The target was a putative iron-only hydrogenase system regulator from bacteria.

Target sequence: MNNRIGVVGIVIEDSQQVDKINDILHVHAGVIAGRMGIPHPNGRDVNVISIVVDGTTDDIGSLTGKLGVLNGVSVKSALSKKTY

Starting minibinder sequence: DEEEERRKETIKKAFELMDELMKQGKMSKEQLKEYIEKFKEVLGVDKVEEKKDEKGKEIIIKFENKDQKLIMVFKENELKAIFFLIRKNQ

Structure prediction before any mutation:
């Protein structure tokens, strides 16, 4: 098995990108085991989404790559060292 | 295959409602009830678990079906966090 378990943090400063983010997450729903959303932490004009991923490095990389090219969106991941 | 497509559509609709809810600021009681009913319909659940603190300022609402759990946390009529747990078929 070649799956890794991890988290992907998504910080959204440009709210106009939300529809594109949702479309990307929909396409990659197969690797998403959980999702958290926190709107406007401390009243700041920022939205945070964190997802738990379970997928191959290629699948997860495609997801983070699509998110990372969006202006006003910051993406970082932490993946397990073992595969499953 | 038809069941997997229905599952994907359910997840898509849940993601869309989560995005809508995250765009809201302070919500009326009526608006909250509307979102609760929309999530019940999307997730196919009849009843939700609702917990309030003594002053009613914090409300936690839990939706649960066989494969999925969704939790909303409201404080002072605003969404503070939303969680969606999705179990995969094995």
């Amino acid at each position: 098995m070649n799956n890794r378990i991890g988290v992907v943090g998504i910080v959204i400063e440009d709210s106009q990108q939300v529809d594109k983010i949702n479309d990307i997450l929909h396409v990659h729903a197969g690797v998403i085991a959980g999702r958290m959303g926190i709107p406007h932490p401390n009243g700041r004009d920022v939205n945070v989404i964190s997802i738990v991923v379970d997928g191959t490095t290629d699948d997860i990389g495609s997801l983070t790559g699509k998110l990372g090219v969006l202006n006003g969106v910051s993406v970082k991941s932490a993946l397990s060292k073992k595969t499953y | 295959d038809e069941e997997e497509e229905r599952r994907k559509e359910t997840i898509k609709k849940a993601f869309e409602l989560m995005d809508e809810l995250m765009k809201q600021g302070k919500m009326s009681k009526e608006q909250l009830k509307e979102y609760i009913e929309k999530f019940k319909e999307v997730l196919g659940v009849d009843k939700v678990e609702e917990k309030k603190d003594e002053k009613g300022k914090e409300i936690i609402i839990k939706f649960e079906n066989k494969d999925q759990k969704l939790i909303m946390v409201f404080k002072e009529n605003e969404l503070k966090a939303i969680f969606f747990l999705i179990r995969k078929n094995q």

All structures and binding outcomes here were computed predictions, with no experiments behind them.

## Mutant 1: F15L and F83Y

F15L with F83Y yielded a binder predicted to grip the target far less firmly than the starting design, which remained the incumbent. Phe15, on the binder's first helix, had rested against target Leu25, Ile32 and Arg35, while Phe83, on its fourth strand, lay against target Met36. A smaller side chain and an added hydroxyl may have suited these largely greasy contacts poorly, but the mutant had no reliable bound model.

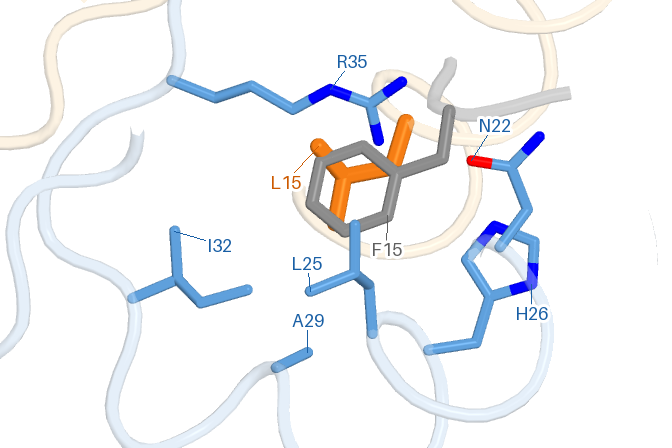
F15L near target Leu25, Ile32 and Arg35, with the old side chain gray, the new one orange and target residues blue. Each close-up shows one of several predicted models, with close polar atoms joined by dashes; a bond that most other predictions lack is treated as absent in the text.

## Mutant 2: L79R and L85M

The L79R and L85M substitutions severely compromised predicted affinity. Binder Leu79 had leaned on target Pro39, whereas Leu85 only grazed target Ala33 and Gly34. Putting a charge against the nonpolar proline ring was a plausible cause, though the mutant could not be placed with confidence.

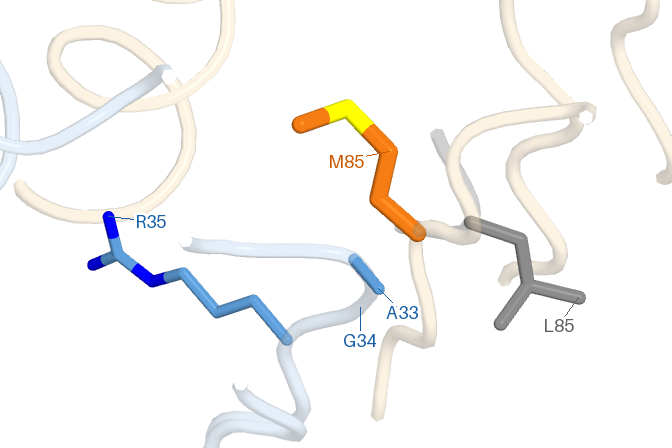
L85M beside target Ala33, Gly34 and Arg35.

## Mutant 3: I11V and F15I

With I11V and F15I, the modelled grip was much looser than before, and no dependable complex emerged. Binder Ile11 had hardly reached target Ala29, so suspicion fell on losing Phe15. Its broad ring may span target Leu25, Ile32 and Arg35 better than a smaller, branched side chain.

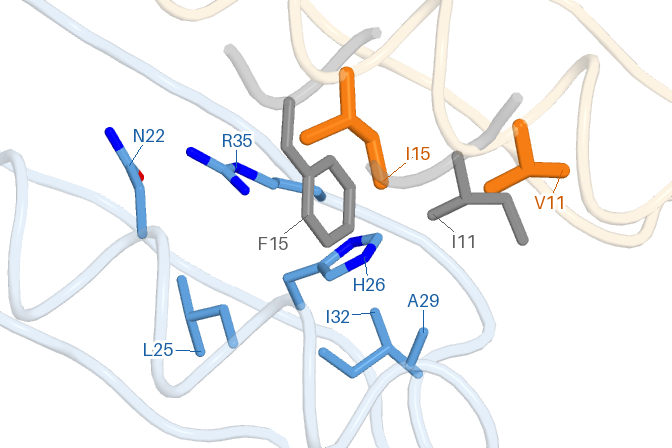
F15I and I11V near target Leu25, Ala29, Ile32 and Arg35.

## Mutant 4: K12Y, K23E and F84L

Once K12Y, K23E and F84L were in place, the binder was predicted to bind more tightly, and it became the incumbent. Where Lys12 had skimmed target His26, Tyr12 lay against both His26 and Asn22. Glu23 hydrogen-bonded to target Asn47, replacing a lysine that made little contact. Leu84 kept the backbone hydrogen bond to target Arg35, and binder Ile86 gained contact with target Ile32, although binder Asp19 stopped packing against target Asn22. Any of the three substitutions could have contributed.

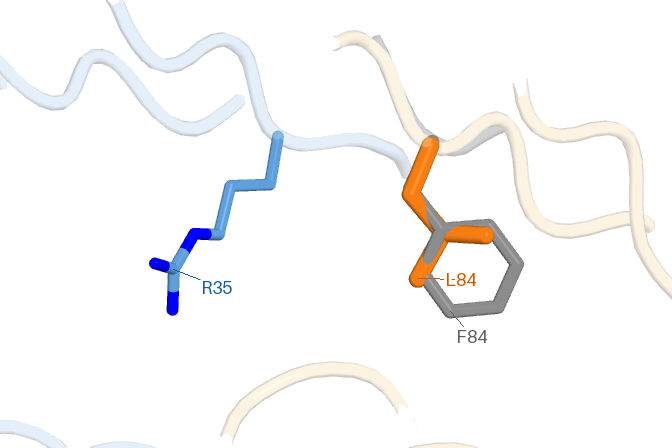
F84L beside target Arg35.

## Mutant 5: E16H, L79H and F83Y

Given E16H, L79H and F83Y, the binder was expected to bind far worse, and it found no convincing position on the target. Binder Glu16 had only brushed target Asn22, but Leu79 and Phe83 had covered target Pro39 and Met36. More polar side chains may have been a poor match for those two nonpolar partners.

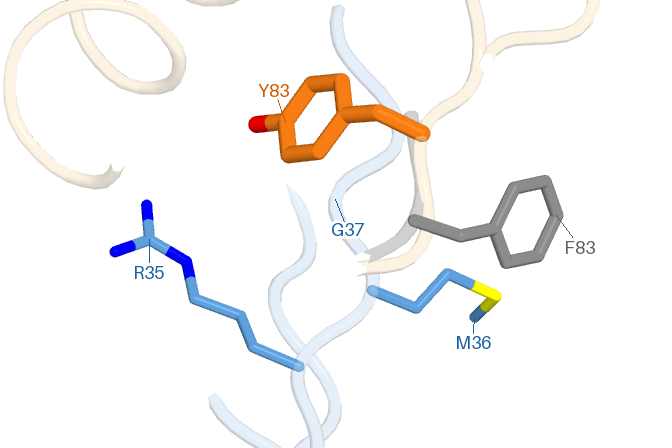
F83Y near target Arg35, Met36 and Gly37.

## Mutant 6: M22E

When M22E went into the binder, predicted affinity fell. Met22 had nestled against target Gly37, Ile38, Pro39 and Asn47, and Glu22 exchanged that packing for a salt bridge to target Arg35. Binder Asp19 already paired with that arginine, so a second acid perhaps added too little to repay the loss.

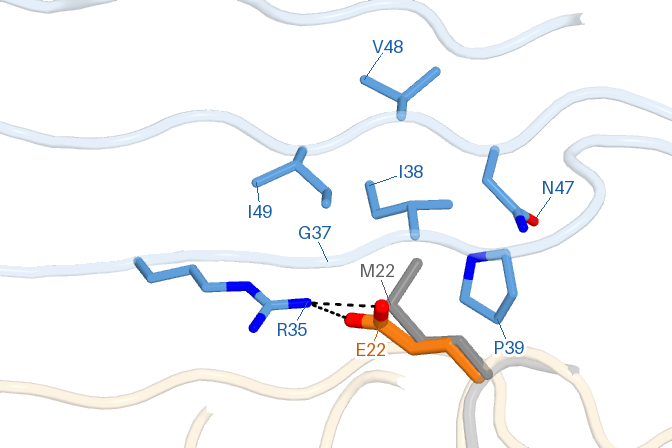
M22E among target Arg35, Gly37, Ile38, Pro39 and Asn47.

## Mutant 7: D19Y and E23H

D19Y with E23H produced a binder predicted to hold the target far less firmly than the incumbent. Binder Asp19 had touched target Val18 and paired with Arg35, while Glu23 had bonded to target Asn47. Removing both acids may have cost these interactions, but there was no trustworthy bound structure to inspect.

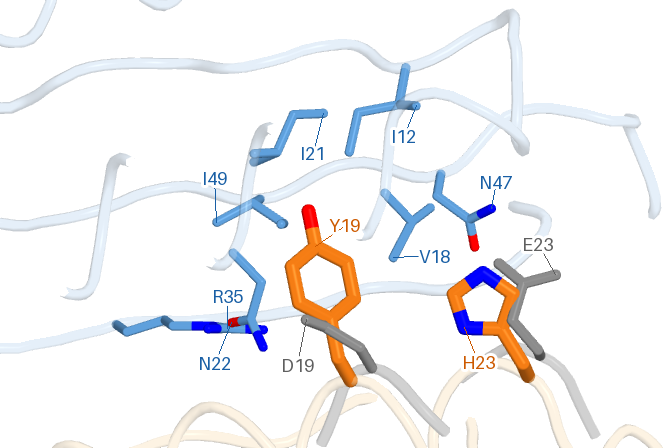
D19Y and E23H near target Val18, Asn22, Arg35 and Asn47.

## Mutant 8: E16M and I82L

The E16M and I82L pair sharply reduced computed affinity. Met16 made no lasting contact where Glu16 had brushed target Asn22, which now bonded to binder Asp19. Leu82 kept the backbone hydrogen bond to target Gly37 but lost isoleucine's packing there. Isoleucine's branching near the backbone may suit this strand better, although such modest contact changes did not fully explain the drop.

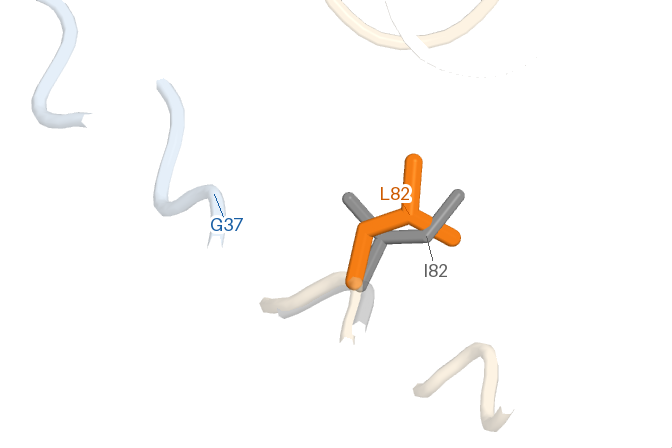
I82L beside target Gly37.

## Mutant 9: I11A and Y12N

The predicted grip of the I11A and Y12N mutant was looser than the incumbent's. Binder position 11 had no stable contact either way, and Asn12 touched target His26 without reaching Asn22. Binder Phe15 lost target Leu25, binder Asp19 shifted from target Val18 to Asn22, and binder Lys8 picked up target Gly30. The smaller side chains may have let the helix settle less snugly.

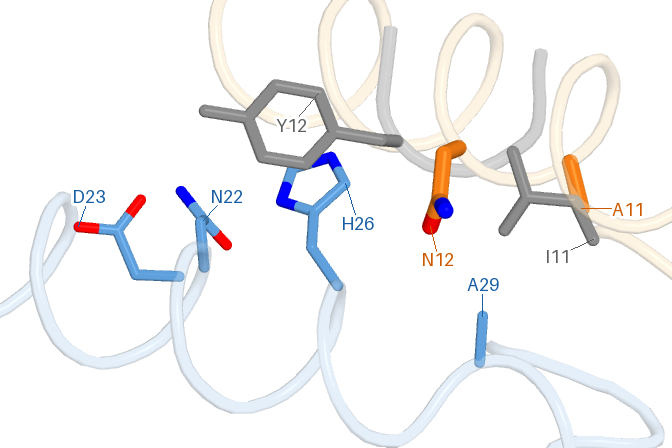
Y12N and I11A near target Asn22, Asp23, His26 and Ala29.

## Mutant 10: D19S

Once it carried D19S, the binder was modelled as binding more loosely. Ser19 hydrogen-bonded to target Asn22 and Arg35, but gave up aspartate's salt bridge to Arg35 and its contact with target Val18. Neutral hydrogen bonds apparently could not make up for leaving the arginine without a charged partner.

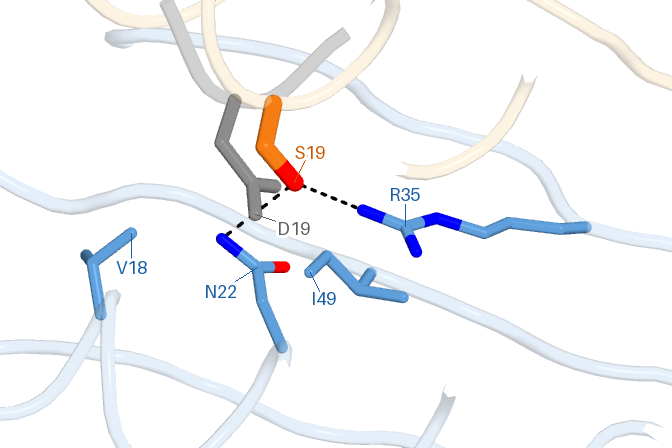
D19S near target Val18, Asn22 and Arg35.

## Mutant 11: D19E, A81V and L84W

With D19E, A81V and L84W, the binder was expected to bind worse. Glu19 kept the salt bridge to target Arg35 and bonded to target Asn22 and His26, Val81 met target Met36 and Ile38, and Trp84 preserved the backbone bond to Arg35. However, binder Glu23 now sat close to the target's Asp19. That repulsion, or tryptophan's bulk, may have outweighed the added contacts.

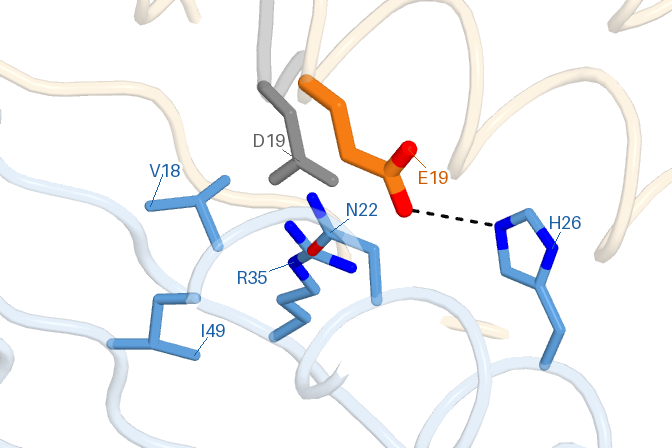
D19E near target Val18, Asn22, His26 and Arg35.

## Mutant 12: Y12L and E16L

Putting Y12L and E16L into the binder lowered predicted affinity. Leu12 retained contact with target His26 but lost Asn22, which Leu16 now touched instead. Two leucines were probably a poorer match for this polar patch than tyrosine and glutamate.

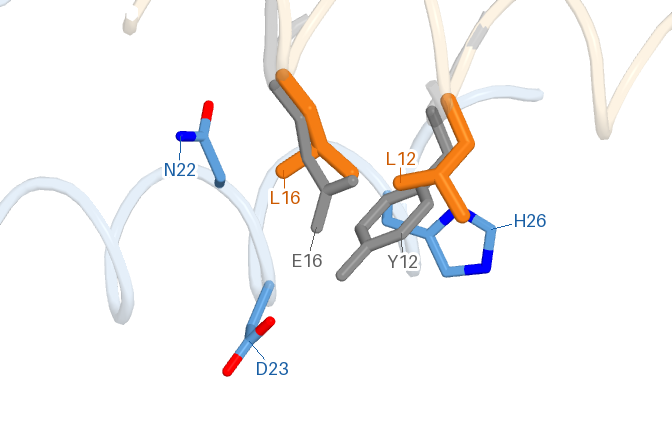
Y12L and E16L facing target Asn22, Asp23 and His26.

## Mutant 13: Y12S, I82S and I86Y

Y12S, I82S and I86Y gave a binder with a far weaker predicted grip and no credible bound arrangement. The serines removed bulk that had lain against target Asn22, His26 and Gly37, while tyrosine may have been too large for Ile86's place against target Ile32 and Ala33. Their effects could not be separated.

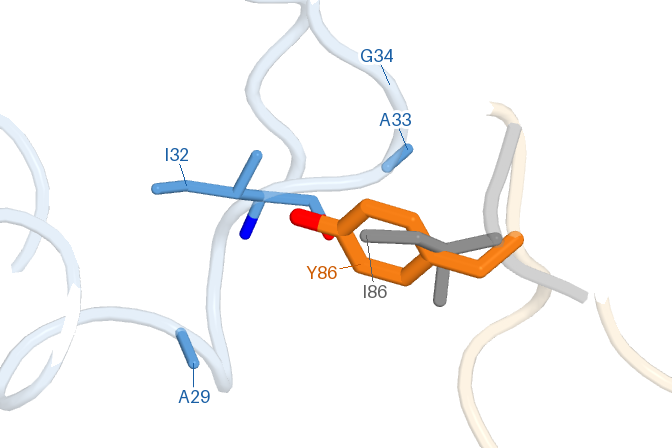
I86Y near target Ala29, Ile32, Ala33 and Gly34.

## Mutant 14: E23K, Q24N and L84F

The E23K, Q24N and L84F substitutions compromised modelled affinity. Lys23 traded the hydrogen bond to target Asn47 for a salt bridge to target Asp19, and binder position 24 still made no steady contact. Phe84 held its backbone bond, but binder Ile86 lost target Ile32. Reversing two of mutant 4's substitutions thus suggested that at least one had helped.

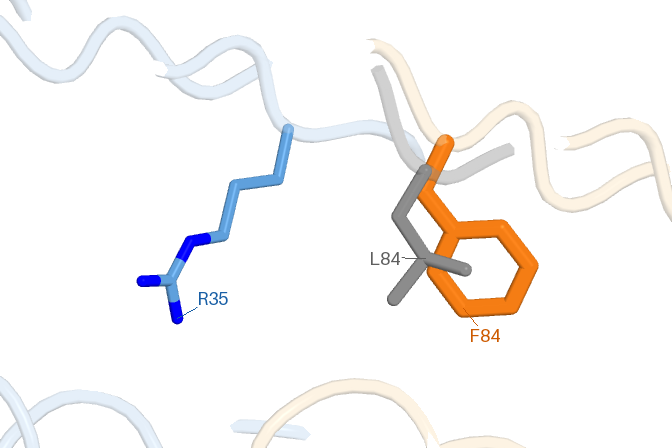
L84F beside target Arg35.

## Mutant 15: D19S and M22E

With D19S and M22E together, the predicted grip was tighter than before, making this the new incumbent. Glu22 took over the salt bridge to target Arg35 and, of methionine's old contacts, kept target Pro39. Ser19 hydrogen-bonded to target Asn22.

Each substitution had hurt when made alone in the same design. A likely reading is that Arg35 favored a single acidic partner here: D19S alone left it none, M22E alone supplied two, and the pair moved the charge one turn along the helix.

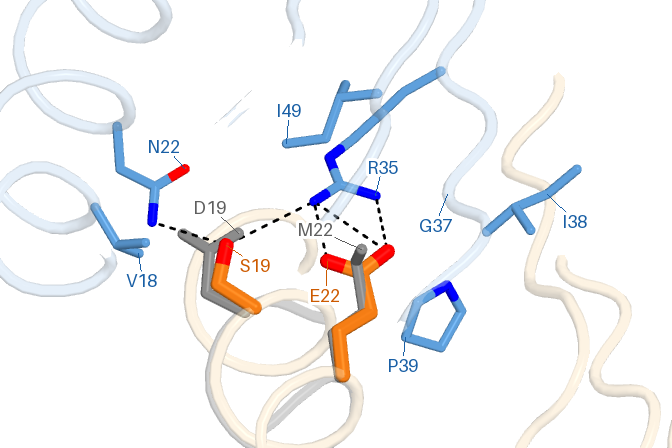
M22E and D19S around target Asn22, Arg35 and Pro39.

## Mutant 16: M18Q and I86L

Once M18Q and I86L were introduced, the binder was predicted to bind much more loosely. Gln18 still lay against target Arg35, and Leu86 kept both the packing against target Ile32 and Ala33 and the backbone bond to Ala33. Binder Phe15 even gained a backbone hydrogen bond to Arg35. The contacts did not explain this loss.

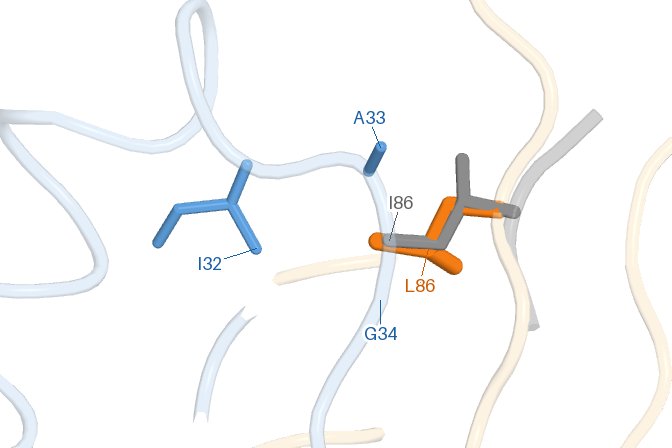
I86L beside target Ile32, Ala33 and Gly34.

## Mutant 17: L84T and I86V

Given L84T and I86V, the binder was expected to bind far worse. Both positions kept their backbone bonds, but the shorter Val86 no longer reached target Ile32, and binder Ile82 lost its packing against target Gly37. Thinner packing along the strand seemed to outweigh new hydrogen bonds from binder Glu9 and Tyr12 to target His26 and Asp23, respectively.

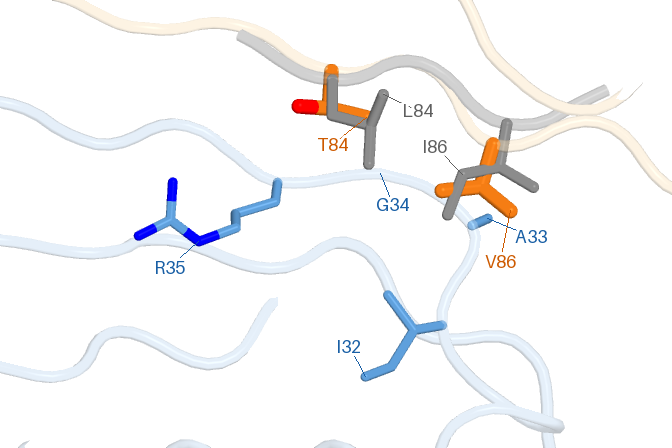
I86V and L84T along target Ile32, Ala33, Gly34 and Arg35.

## Mutant 18: E16K

When E16K went into the binder, predicted affinity rose, and the mutant became the incumbent. Lys16 settled against target Asn22, which glutamate had only grazed, while binder Tyr12 gained packing against Asn22 and a hydrogen bond to target Asp23. Lysine's long chain probably supplied useful surface, and its positive charge may have suited a target helix carrying Asp19 and Asp23.

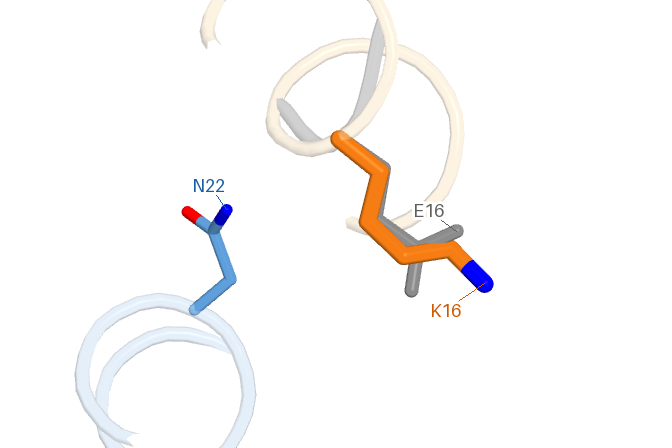
E16K beside target Asn22.

## Mutant 19: F83I

F83I yielded a binder predicted to grip about as firmly as the incumbent, and it was not carried forward. Ile83 lay against target Met36 as Phe83 had, suggesting that this contact needed a nonpolar side chain but not necessarily a ring.

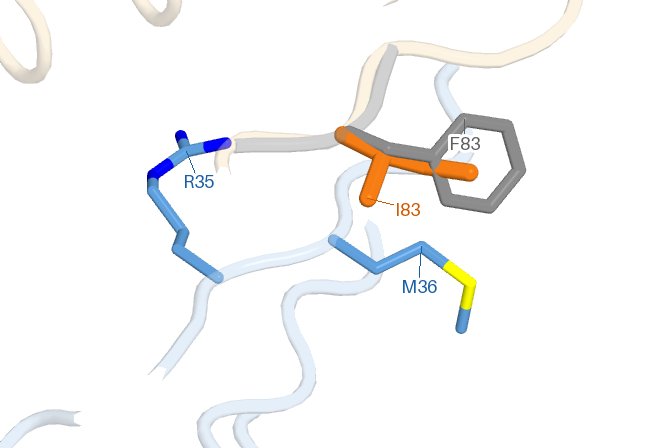
F83I near target Arg35 and Met36.

## What the predictions favored

The best design was mutant 18, which carried K12Y, E16K, D19S, M22E, K23E and F84L. Its interface was confidently modelled, and its predicted binding was far better than the starting design's.

Final sequence: DEEEERRKETIYKAFKLMSELEEQGKMSKEQLKEYIEKFKEVLGVDKVEEKKDEKGKEIIIKFENKDQKLIMVFKENELKAIFLLIRKNQ

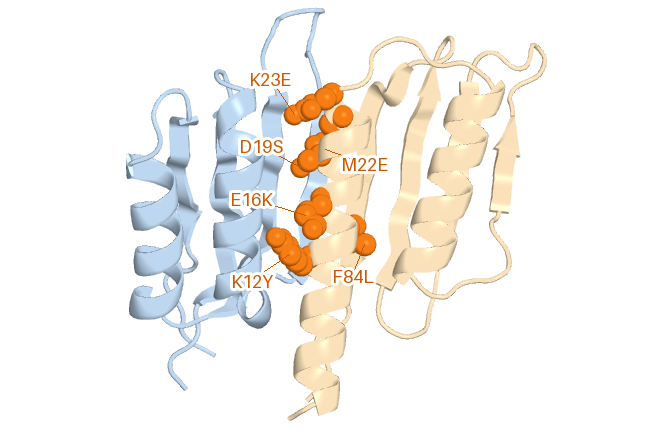
The final complex, with the target pale blue, the binder pale orange and side chains that differ from the start as orange spheres.

The predictions favored a binder strand joined backbone to backbone with the target, with Ile82, Leu84 and Ile86 bonding to target Gly37, Arg35 and Ala33, respectively. Nonpolar side chains supported that seam: Leu79 against target Pro39, phenylalanine or isoleucine at 83 against target Met36, and Ile86 against target Ile32.

On the binder's helix, they favored Phe15 across target Leu25, Ile32 and Arg35, with Met18 also against the arginine. One acid for that arginine worked best, as Glu22 accompanied by a small, neutral Ser19. Tyr12 and Lys16 suited the target's polar patch of Asn22, Asp23 and His26. Glu23 was retained too, though its bond to target Asn47 was absent from the final model.

The models argued against shrinking binder residues 12 or 15, adding polarity at 79 or 83, and replacing the isoleucines at 82 or 86 even with close relatives, although each warning came from combined substitutions. They also disfavored having acids at both 19 and 22, or at neither, so those two positions are best designed together.